# Notebook: a nanobody against a cyanobacterial UPF0235 protein

The target was UPF0235 protein KC474_07105, from an unclassified member of the Cyanobacteriota; the sequence used may be a single domain of it. The binder was a nanobody of 116 residues. Every structure here, and every gain, loss or tie in binding, is a computed estimate, not a measurement.

Target sequence: MIVVRSYKTGALLPVKVVPNSSQSCIDVPEAGDTALRVRVQAVPDKGQANTAVCRLLASVLAVPKQSVVVHRGQTSRQKQIWVSTLTPAQVLEALHAAIGGEGRLVLG

Starting nanobody: QVQLQESGGGLVQAGGSLRLSCAASGNTSGITVVGWYRQAPGKEREFVAGINRRIGTYADSVKGRFTISRDNAKNTVYLQMNSLKPEDTAVYYCAADEDSVDPDYWGQGTQVTVSS

Here is the predicted structure of the unmutated complex.
Amino acid sequence: MIVVRSYKTGALLPVKVVPNSSQSCIDVPEAGDTALRVRVQAVPDKGQANTAVCRLLASVLAVPKQSVVVHRGQTSRQKQIWVSTLTPAQVLEALHAAIGGEGRLVLG
Amino acid sequence: QVQLQESGGGLVQAGGSLRLSCAASGNTSGITVVGWYRQAPGKEREFVAGINRRIGTYADSVKGRFTISRDNAKNTVYLQMNSLKPEDTAVYYCAADEDSVDPDYWGQGTQVTVSS
Repeated sequence: MIVVRSYKTGALLPVKVVPNSSQSCIDVPEAGDTALRVRVQAVPDKGQANTAVCRLLASVLAVPKQSVVVHRGQTSRQKQIWVSTLTPAQVLEALHAAIGGEGRLVLG
Repeated sequence: QVQLQESGGGLVQAGGSLRLSCAASGNTSGITVVGWYRQAPGKEREFVAGINRRIGTYADSVKGRFTISRDNAKNTVYLQMNSLKPEDTAVYYCAADEDSVDPDYWGQGTQVTVSS
């Protein structure tokens, strides 16, 4: 289960980053996943991969680029991403609409 | 290069409705997200609603009252605003985002005033 929880006026989304991928995309969640797997073409240099992950998520969620930031795990593949402009329920709804994975993402 | 033109603002009584339009012209093929933002006097500009090719998303303060939609044939994005409150009074800006680093494109804004 991927747990999306409240933080301030927004939502925290656990993400596992896969850098150096052949394409940028978000994997459909699988059974047992605890983080949303996000693939980016950027090299594992933490500035480039972090920027690419946040940009992809902002585009998928249809929110401003600046409203999606790395909250924790700046130097780790396992990150907490803060979406400052949406509640956890809104993030869940948007991700289900964009990539599917019903029942794999839950509210915390 | 993209140009955005907002229209549809005005004065309306509380509980009323307005429909804003954002017409895009120029080379729009790279735009992935179009959004509405607003700025009340003395406050920072805030996100209201956004739309990409698949979904619309909304700030919590407007969800259930506002609906964002698009007409691809007209290169126009709409914001239907229902059940308006005095707190919705602001200049509303349309913005478009390309799948690139910078810059965003912004309209000049349209005033919405909700009287009690």

Residues are numbered sequentially along each chain. The site poses a mixed chemical problem. Target helices offer small, oily side chains (Ala58, Ala94, Ala97, Ala98) beside Val60 and Leu61, and a neighboring loop adds Ala62, Val63 and Pro64. Close by sit two positive charges, target Arg55 and Lys65. A binder must therefore fill shallow greasy ground, satisfy exposed backbone and answer positive charge, all at once.

In the starting model, binder CDR1 and CDR2 covered the oily part, CDR3 faced Arg55 and Lys65, and framework residues Tyr37 and Phe47 packed against target Pro64. Each variant below was compared with the parent, meaning the best design so far.

## 1. I55E with Y58F

Both mutations fell in CDR2. Binder Ile55 packed on target Ala94, while binder Tyr58 hydrogen-bonded to target Gln90 through its backbone.

Outcome of I55E with Y58F: predicted to destabilize the complex strongly. The parent stayed. No dependable placement emerged for either new residue. Glu55 would set a negative charge against an alanine surface, a likely problem, though Y58F was not tested apart from it.

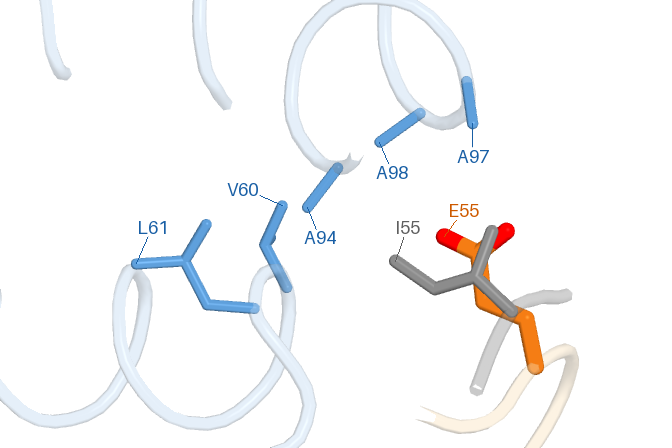
Close-up of I55E near target Val60, Leu61, Ala94, Ala97 and Ala98, with the old side chain gray, the new one orange and the target's residues blue. Here and below, any dashes link polar atoms that lie close in one sampled model; only those that persist from model to model count as bonds in the text.

## 2. V33F, T57V and D97S

Binder Val33 (CDR1) packed on target Ser59 and Ala62. Thr57 (CDR2) used its side chain to hydrogen-bond to the backbone of target Leu61 and Ala62. Asp97 (CDR3) lay against target Lys65.

Binding to the target was examined for this triple variant, and the computed result was a large loss relative to the parent, which was kept. The model could not settle the complex. D97S removed a negative charge facing a lysine, which may have contributed; the three effects cannot be separated.

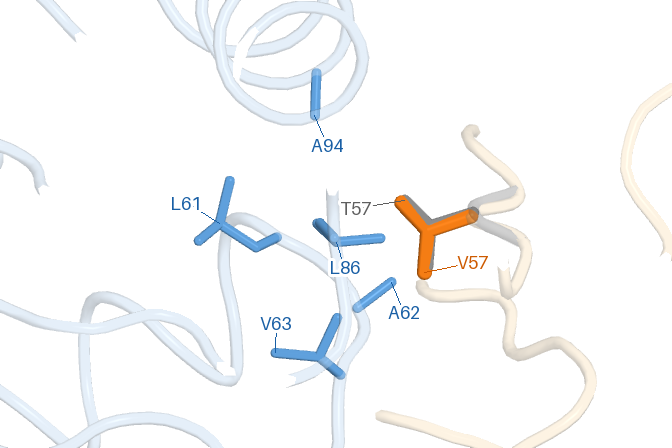
Close-up of T57V, the variant laid onto the earlier design's pose, with target Leu61, Ala62, Val63, Leu86 and Ala94.

## 3. N52R, Y58F and D97E

Binder Asn52 (CDR2) hydrogen-bonded through its side chain to the backbone of target Ser59 and Val60, and packed on Ala62. Tyr58 held Gln90 by its backbone, and Asp97 packed on Lys65.

With N52R, Y58F and D97E applied together, binding was predicted to go down sharply, so the parent was unchanged. The new contacts could not be assigned with any trust. Arginine is much larger than asparagine and charged, so crowding at position 52 is one plausible cause. D97E, by contrast, preserved the negative charge.

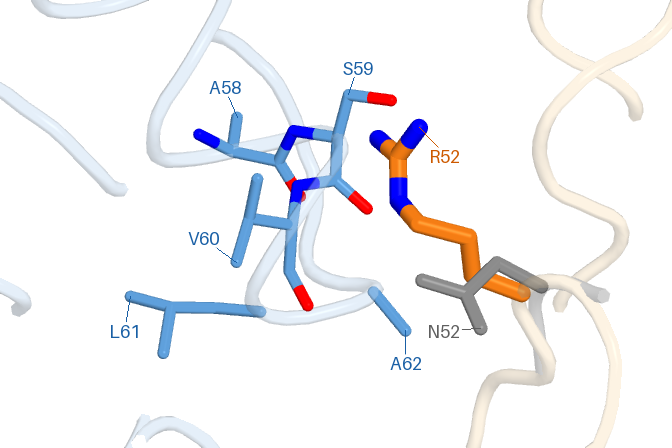
Close-up of N52R, the variant laid onto the earlier design's pose, with target Ala58, Ser59, Val60, Leu61 and Ala62.

## 4. T57F

This single mutation replaced binder Thr57 in CDR2, whose side chain hydrogen-bonded to the backbone of target Leu61 and Ala62.

Modeling suggested that, upon T57F, the binder lost much of its affinity for the target. The parent carried on. No trustworthy interface was recovered. Because nothing else changed, the loss belongs to this mutation, and the likeliest reason is the bulk of the aromatic ring.

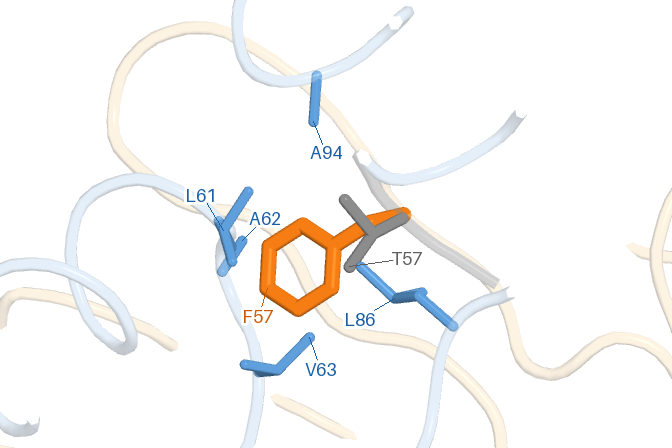
Close-up of T57F, the variant laid onto the earlier design's pose, with target Leu61, Ala62, Val63, Leu86 and Ala94.

## 5. T32H, V33N and S100Y

In CDR1, binder Thr32 only grazed target Ser59, while Val33 packed on Ser59 and Ala62. In CDR3, Ser100 made a backbone hydrogen bond to target Arg55.

Tried T32H, V33N and S100Y; binding to the target dropped steeply, per model, and the parent remained. The predicted arrangement was too uncertain to read contacts from. Asn33 would put a polar amide where an oily side chain had packed, a possible cause, but the large Tyr100 arrived at the same time.

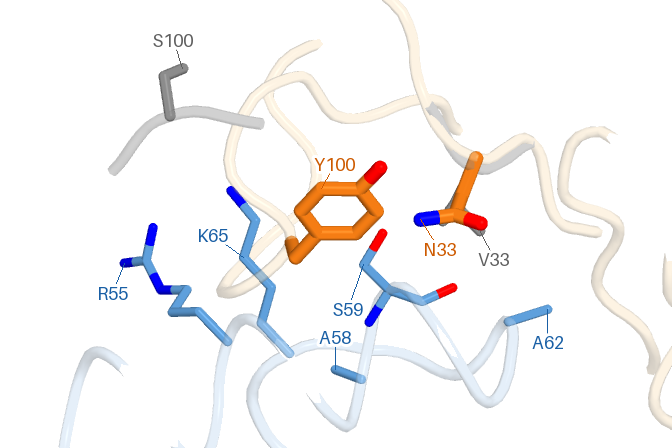
Close-up of S100Y and V33N, the variant laid onto the earlier design's pose, with target Arg55, Ala58, Ser59, Ala62 and Lys65.

## 6. T32Y with I55L

Binder Thr32 (CDR1) had only slight contact with target Ser59. Ile55 (CDR2) packed on target Ala94.

Effect on affinity, T32Y with I55L: predicted to be strongly detrimental. The parent was retained. Again the complex had no reliable modeled form. Leucine is as oily as isoleucine and similar in size, so the contacts do not explain the result, and the share due to Tyr32 is unknown.

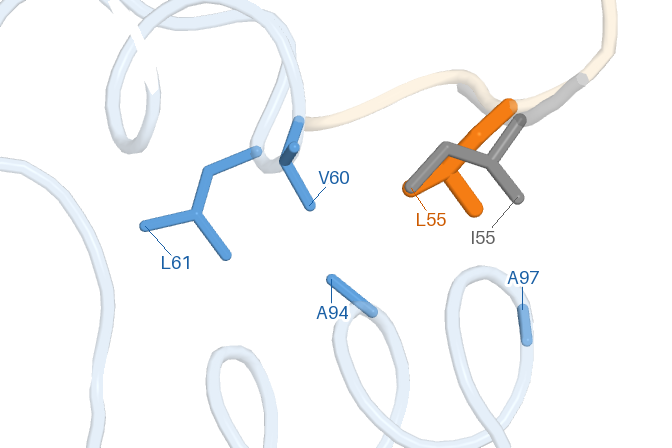
Close-up of I55L with target Val60, Leu61, Ala94 and Ala97.

## 7. G50I, R54I and T57I

All three sat in CDR2. Binder Gly50 touched target Ala62 lightly, Arg54 hydrogen-bonded through its side chain to the backbone of Ala98, and Thr57 did likewise to Leu61 and Ala62.

Outcome of the triple isoleucine variant: a large predicted destabilization of the complex, leaving the parent in place. No firm set of contacts came out of the model. G50I introduced a branched side chain where there had been none, so crowding is a reasonable inference, though not one that can be pinned to a single position.

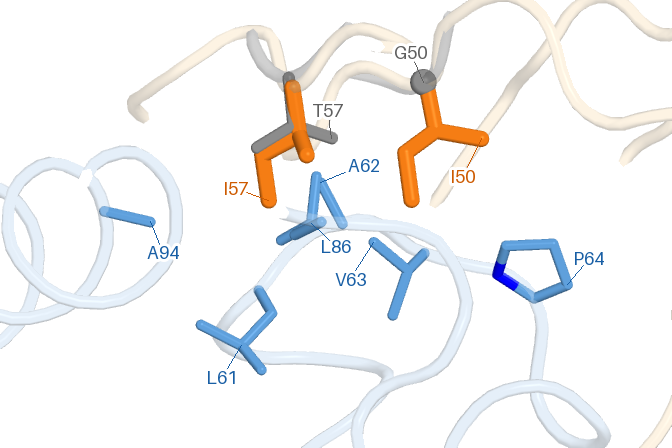
Close-up of T57I and G50I, the variant laid onto the earlier design's pose, with target Leu61, Ala62, Val63, Pro64, Leu86 and Ala94.

## 8. T57F with D97Q

Binder Thr57 again gave up its side-chain hydrogen bonds to the backbone of target Leu61 and Ala62, this time alongside Asp97, which packed on target Lys65.

Binding was examined for the T57F and D97Q variant, and the computed result was a large loss relative to the parent, which stood. The interface could not be modeled with assurance. T57F had already failed alone in the predictions, and its bulk may suffice here too, so the effect of D97Q stays hidden.

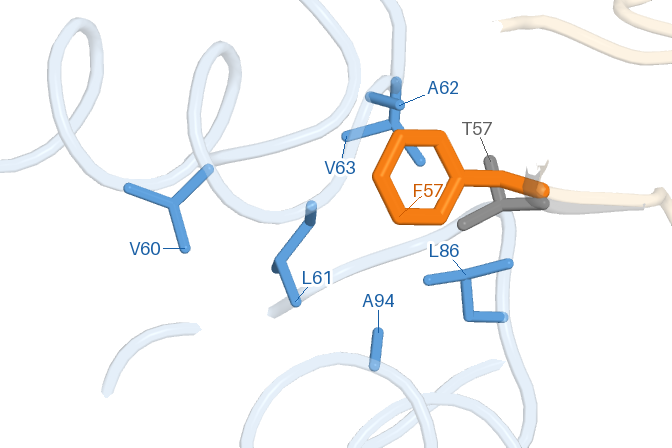
Close-up of T57F, the variant laid onto the earlier design's pose, with target Val60, Leu61, Ala62, Val63, Leu86 and Ala94.

## 9. Y58Q

Only binder Tyr58, in CDR2, was changed. Its listed contact was a backbone hydrogen bond to target Gln90.

If Y58Q was applied to the binder, binding was predicted to go up, and plainly so. This variant became the parent, and Gln58 was carried forward. Gln58 kept the same backbone hydrogen bond to Gln90. The contacts therefore do not explain the gain; they show only that the tyrosine ring was not needed for this link.

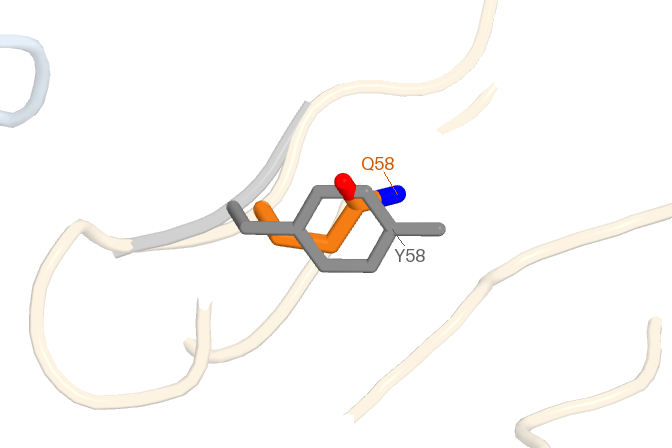
Close-up of Y58Q, with no target residue close enough to be drawn.

## 10. N52D with D102E

Binder Asn52 held the backbone of target Ser59 and Val60 with its side chain and packed on Ala62. Asp102, in CDR3, merely brushed target Lys65.

Modeling suggested that, upon N52D with D102E, the binder lost a great deal of affinity for the target. The Gln58 parent was kept. Neither new residue could be placed with confidence. N52D exchanged a neutral amide for a negative charge at nearly the same size, which may not suit that spot, but D102E was not isolated.

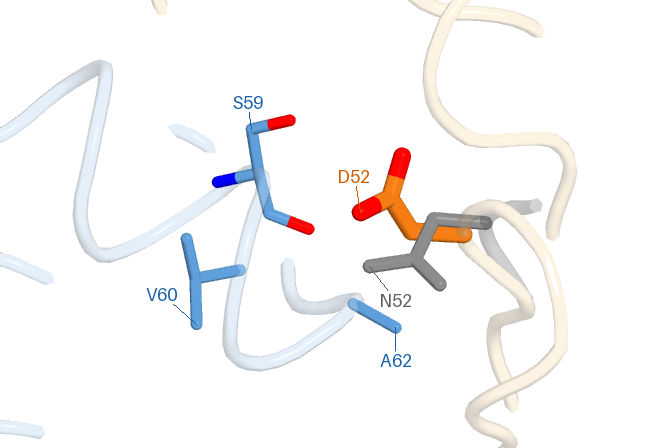
Close-up of N52D, the variant laid onto the earlier design's pose, with target Ser59, Val60 and Ala62.

## 11. D97E, E98V and S100G

All three lay in CDR3. Binder Asp97 packed on target Lys65, Glu98 skimmed the same lysine, and Ser100 made backbone hydrogen bonds to Arg55 and Lys65.

Tried D97E, E98V and S100G; binding to the target rose plainly, per model. All three mutations entered the parent. Glu97 still packed on Lys65 and Val98 still touched it slightly, while Gly100 lost its steady contact. Unmutated binder Asp102 gained salt bridges to both Arg55 and Lys65. That pairing of opposite charges may have repaid the loss at position 100, but no single mutation can claim the gain.

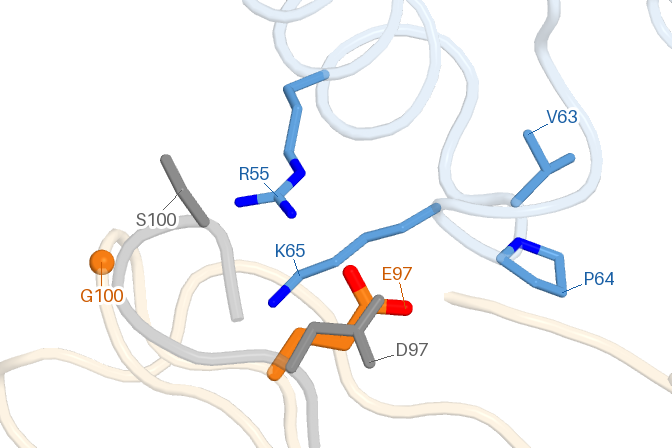
Close-up of D97E and S100G with target Arg55, Val63, Pro64 and Lys65.

## 12. E97T

This variant changed only binder Glu97, the CDR3 residue packed on target Lys65.

Effect on affinity, E97T: strongly detrimental, as predicted. The parent kept Glu97. The modeled complex no longer held a dependable form. Threonine is shorter and uncharged, so losing the negative charge beside Lys65 is the probable reason, and here no other mutation clouds the comparison.

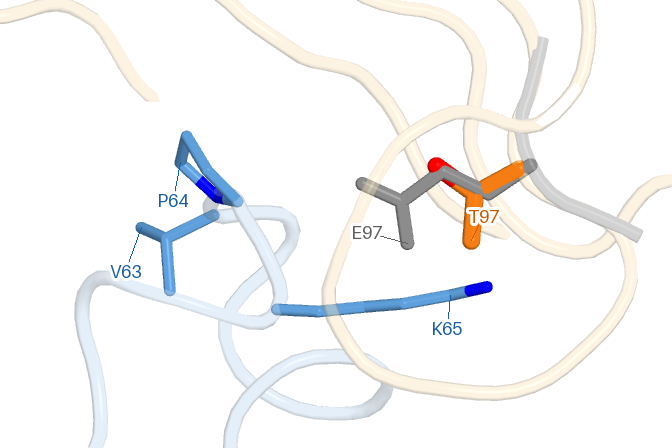
Close-up of E97T, the variant laid onto the earlier design's pose, with target Val63, Pro64 and Lys65.

## 13. V101P with D104P

Both positions were in CDR3. Binder Val101 made a backbone hydrogen bond to target Lys65, and Asp104 formed a salt bridge with the same lysine.

Outcome of V101P with D104P: a plain predicted stabilization of the complex. Both prolines joined the parent. Pro101 only grazed Arg55 and Lys65, and Pro104 had no steady contact. In exchange, Glu97 gained a side-chain hydrogen bond to the backbone of Lys65, and Val98 and Gly100 gained backbone hydrogen bonds to that residue. In CDR2, Ile55 lost packing on Leu61 and Ala97, and Thr57 lost its bond to Leu61. Proline's stiffness may favor the new loop arrangement, though the two mutations were not separated.

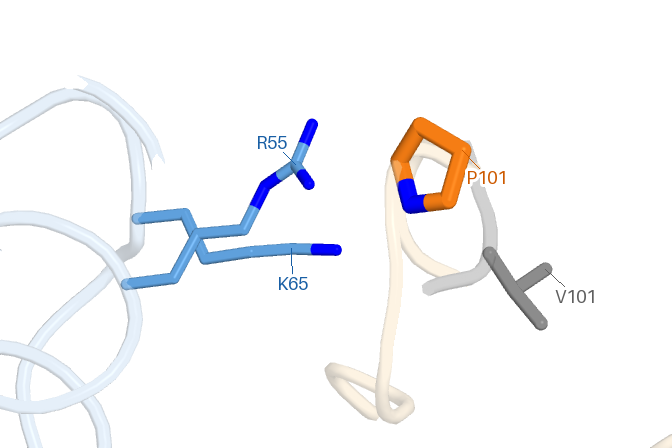
Close-up of V101P, the old binder laid onto the new pose, with target Arg55 and Lys65.

## 14. N52M, P101N and D102E

Binder Asn52 still held the backbone of target Ser59 and Val60 and packed on Ala62. Pro101 lightly touched Arg55 and Lys65, and Asp102 now made a backbone hydrogen bond to Lys65.

Binding was examined for this triple variant, and the computed result was a large loss relative to the parent, which was retained. No contacts could be read reliably. Methionine cannot replace asparagine's side-chain hydrogen bonds, a likely contribution, but two CDR3 mutations accompanied it.

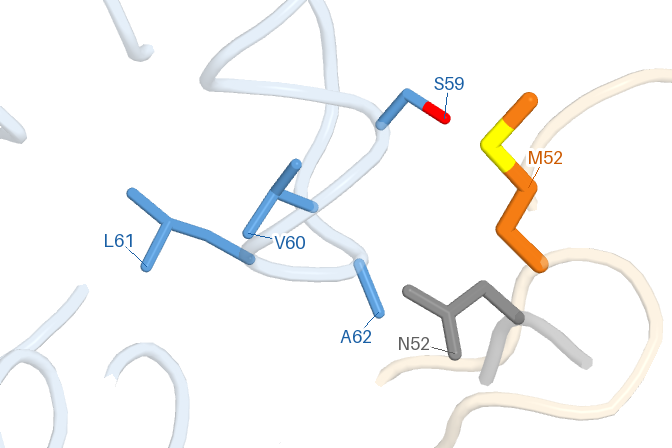
Close-up of N52M with target Ser59, Val60, Leu61 and Ala62.

## 15. N52W

Here binder Asn52 changed alone, with its side-chain hydrogen bonds to the backbone of target Ser59 and Val60 and its packing on Ala62 at stake.

With N52W applied to the binder, binding was predicted to go down, a plain loss. The parent kept Asn52. Trp52 packed on Ser59, Val60 and Ala62 but made no hydrogen bonds there. Ile55 moved its packing from Ala94 to Ala98, and Thr57 regained a side-chain bond to the backbone of Leu61. The wider packing apparently did not repay the lost polar contacts.

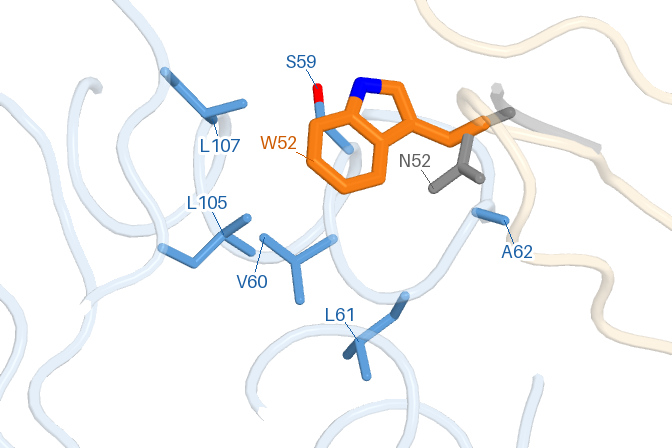
Close-up of N52W with target Ser59, Val60, Leu61, Ala62, Leu105 and Leu107.

## 16. R54S

In the current parent, binder Arg54 (CDR2) had only a faint contact with target Ala98; the hydrogen bond seen in the starting model was absent.

Modeling suggested that, upon R54S, the binder retained about the same affinity for the target. The parent was not replaced. Ser54 made no steady contact. With so little touching the target beforehand, there was probably little to lose.

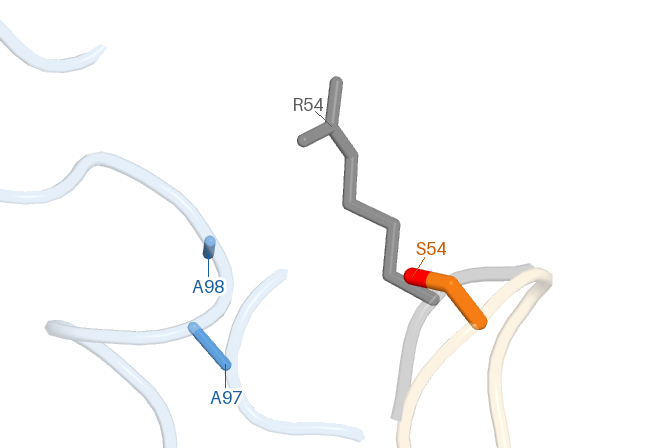
Close-up of R54S with target Ala97 and Ala98.

## 17. T32L, V33Y and N52F

Binder Thr32 grazed target Ser59, Val33 packed on Ser59 and Ala62, and Asn52 hydrogen-bonded to the backbone of Ser59 and Val60 while packing on Ala62.

Tried T32L, V33Y and N52F; binding to the target dropped heavily, per model, and the parent remained. The complex could not be placed convincingly. Phenylalanine lacks the polar group that let Asn52 hold the target's backbone, which may be part of the cause, but the changes in CDR1 cannot be excluded.

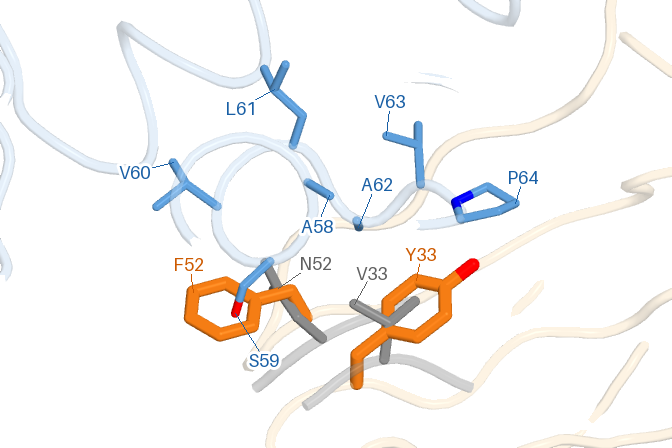
Close-up of V33Y and N52F with target Ala58, Ser59, Val60, Leu61, Ala62, Val63 and Pro64.

## 18. T57G

Binder Thr57 was changed alone. In the parent its side chain hydrogen-bonded to the backbone of target Ala62 and packed on Leu86.

Effect on affinity, T57G: none of note expected, with binding about level with the parent, which was kept. Gly57 only skimmed Ala62, and Ile55 lost its packing on Ala94. The lost contacts would suggest a penalty that the prediction did not show. Glycine's small size at least avoids crowding.

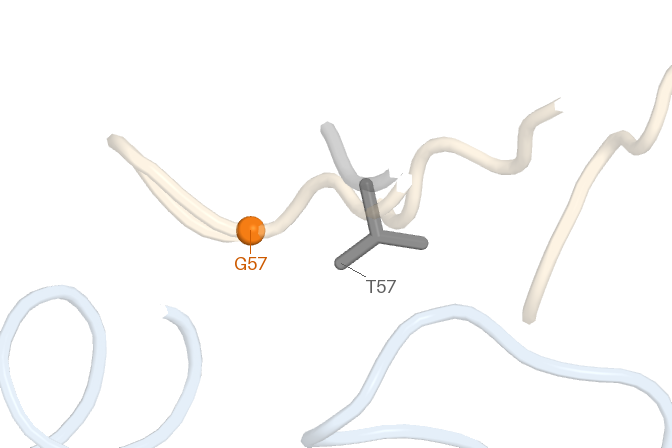
Close-up of T57G, the old binder laid onto the new pose, with no target residue close enough to be drawn.

## The best design and what the target wants

The best design overall was the parent set by V101P with D104P. It carries Y58Q, D97E, E98V, S100G, V101P and D104P, and was predicted to bind far better than the starting nanobody.

Final sequence: QVQLQESGGGLVQAGGSLRLSCAASGNTSGITVVGWYRQAPGKEREFVAGINRRIGTQADSVKGRFTISRDNAKNTVYLQMNSLKPEDTAVYYCAAEVDGPDPPYWGQGTQVTVSS

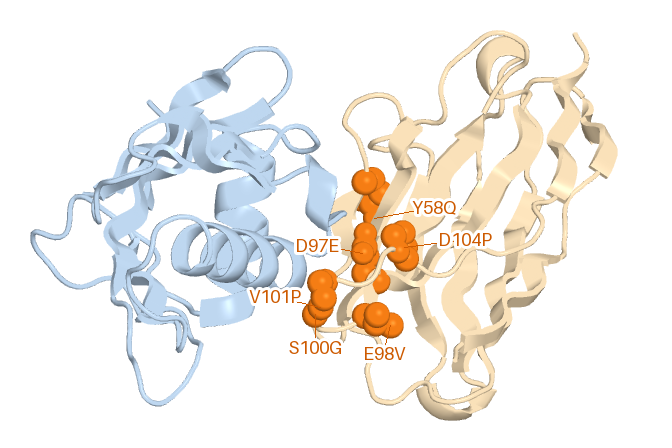
The whole final complex, with the target pale blue, the binder pale orange and the side chains that differ from the start shown as orange spheres.

The predictions favor a binder that meets target Lys65 with CDR3. An acidic side chain at binder position 97 is the clearest need: replacing Glu97 with threonine alone was costly. Glutamate served within the best design, supported by backbone hydrogen bonds from positions 98, 100 and 102. The glycine and proline changes in this loop came in groups, so their separate worth is unknown.

On the oily side, position 52 favors asparagine, small and polar enough to hold the backbone of target Ser59 and Val60. Tryptophan alone was worse, and every other replacement failed in company. Position 57 should avoid phenylalanine; threonine and glycine scarcely differed in the final setting, which points to bulk as the hazard more than a missing hydrogen bond.

Keeping Val33 and Ile55 is the cautious choice, since all changes there coincided with losses, though never alone. Position 58 accepts glutamine, and its link to target Gln90 comes from the backbone. Position 54 tolerates serine and seems to have freedom to vary. Above all, the predictions advise against trading polar or acidic contacts for sheer size.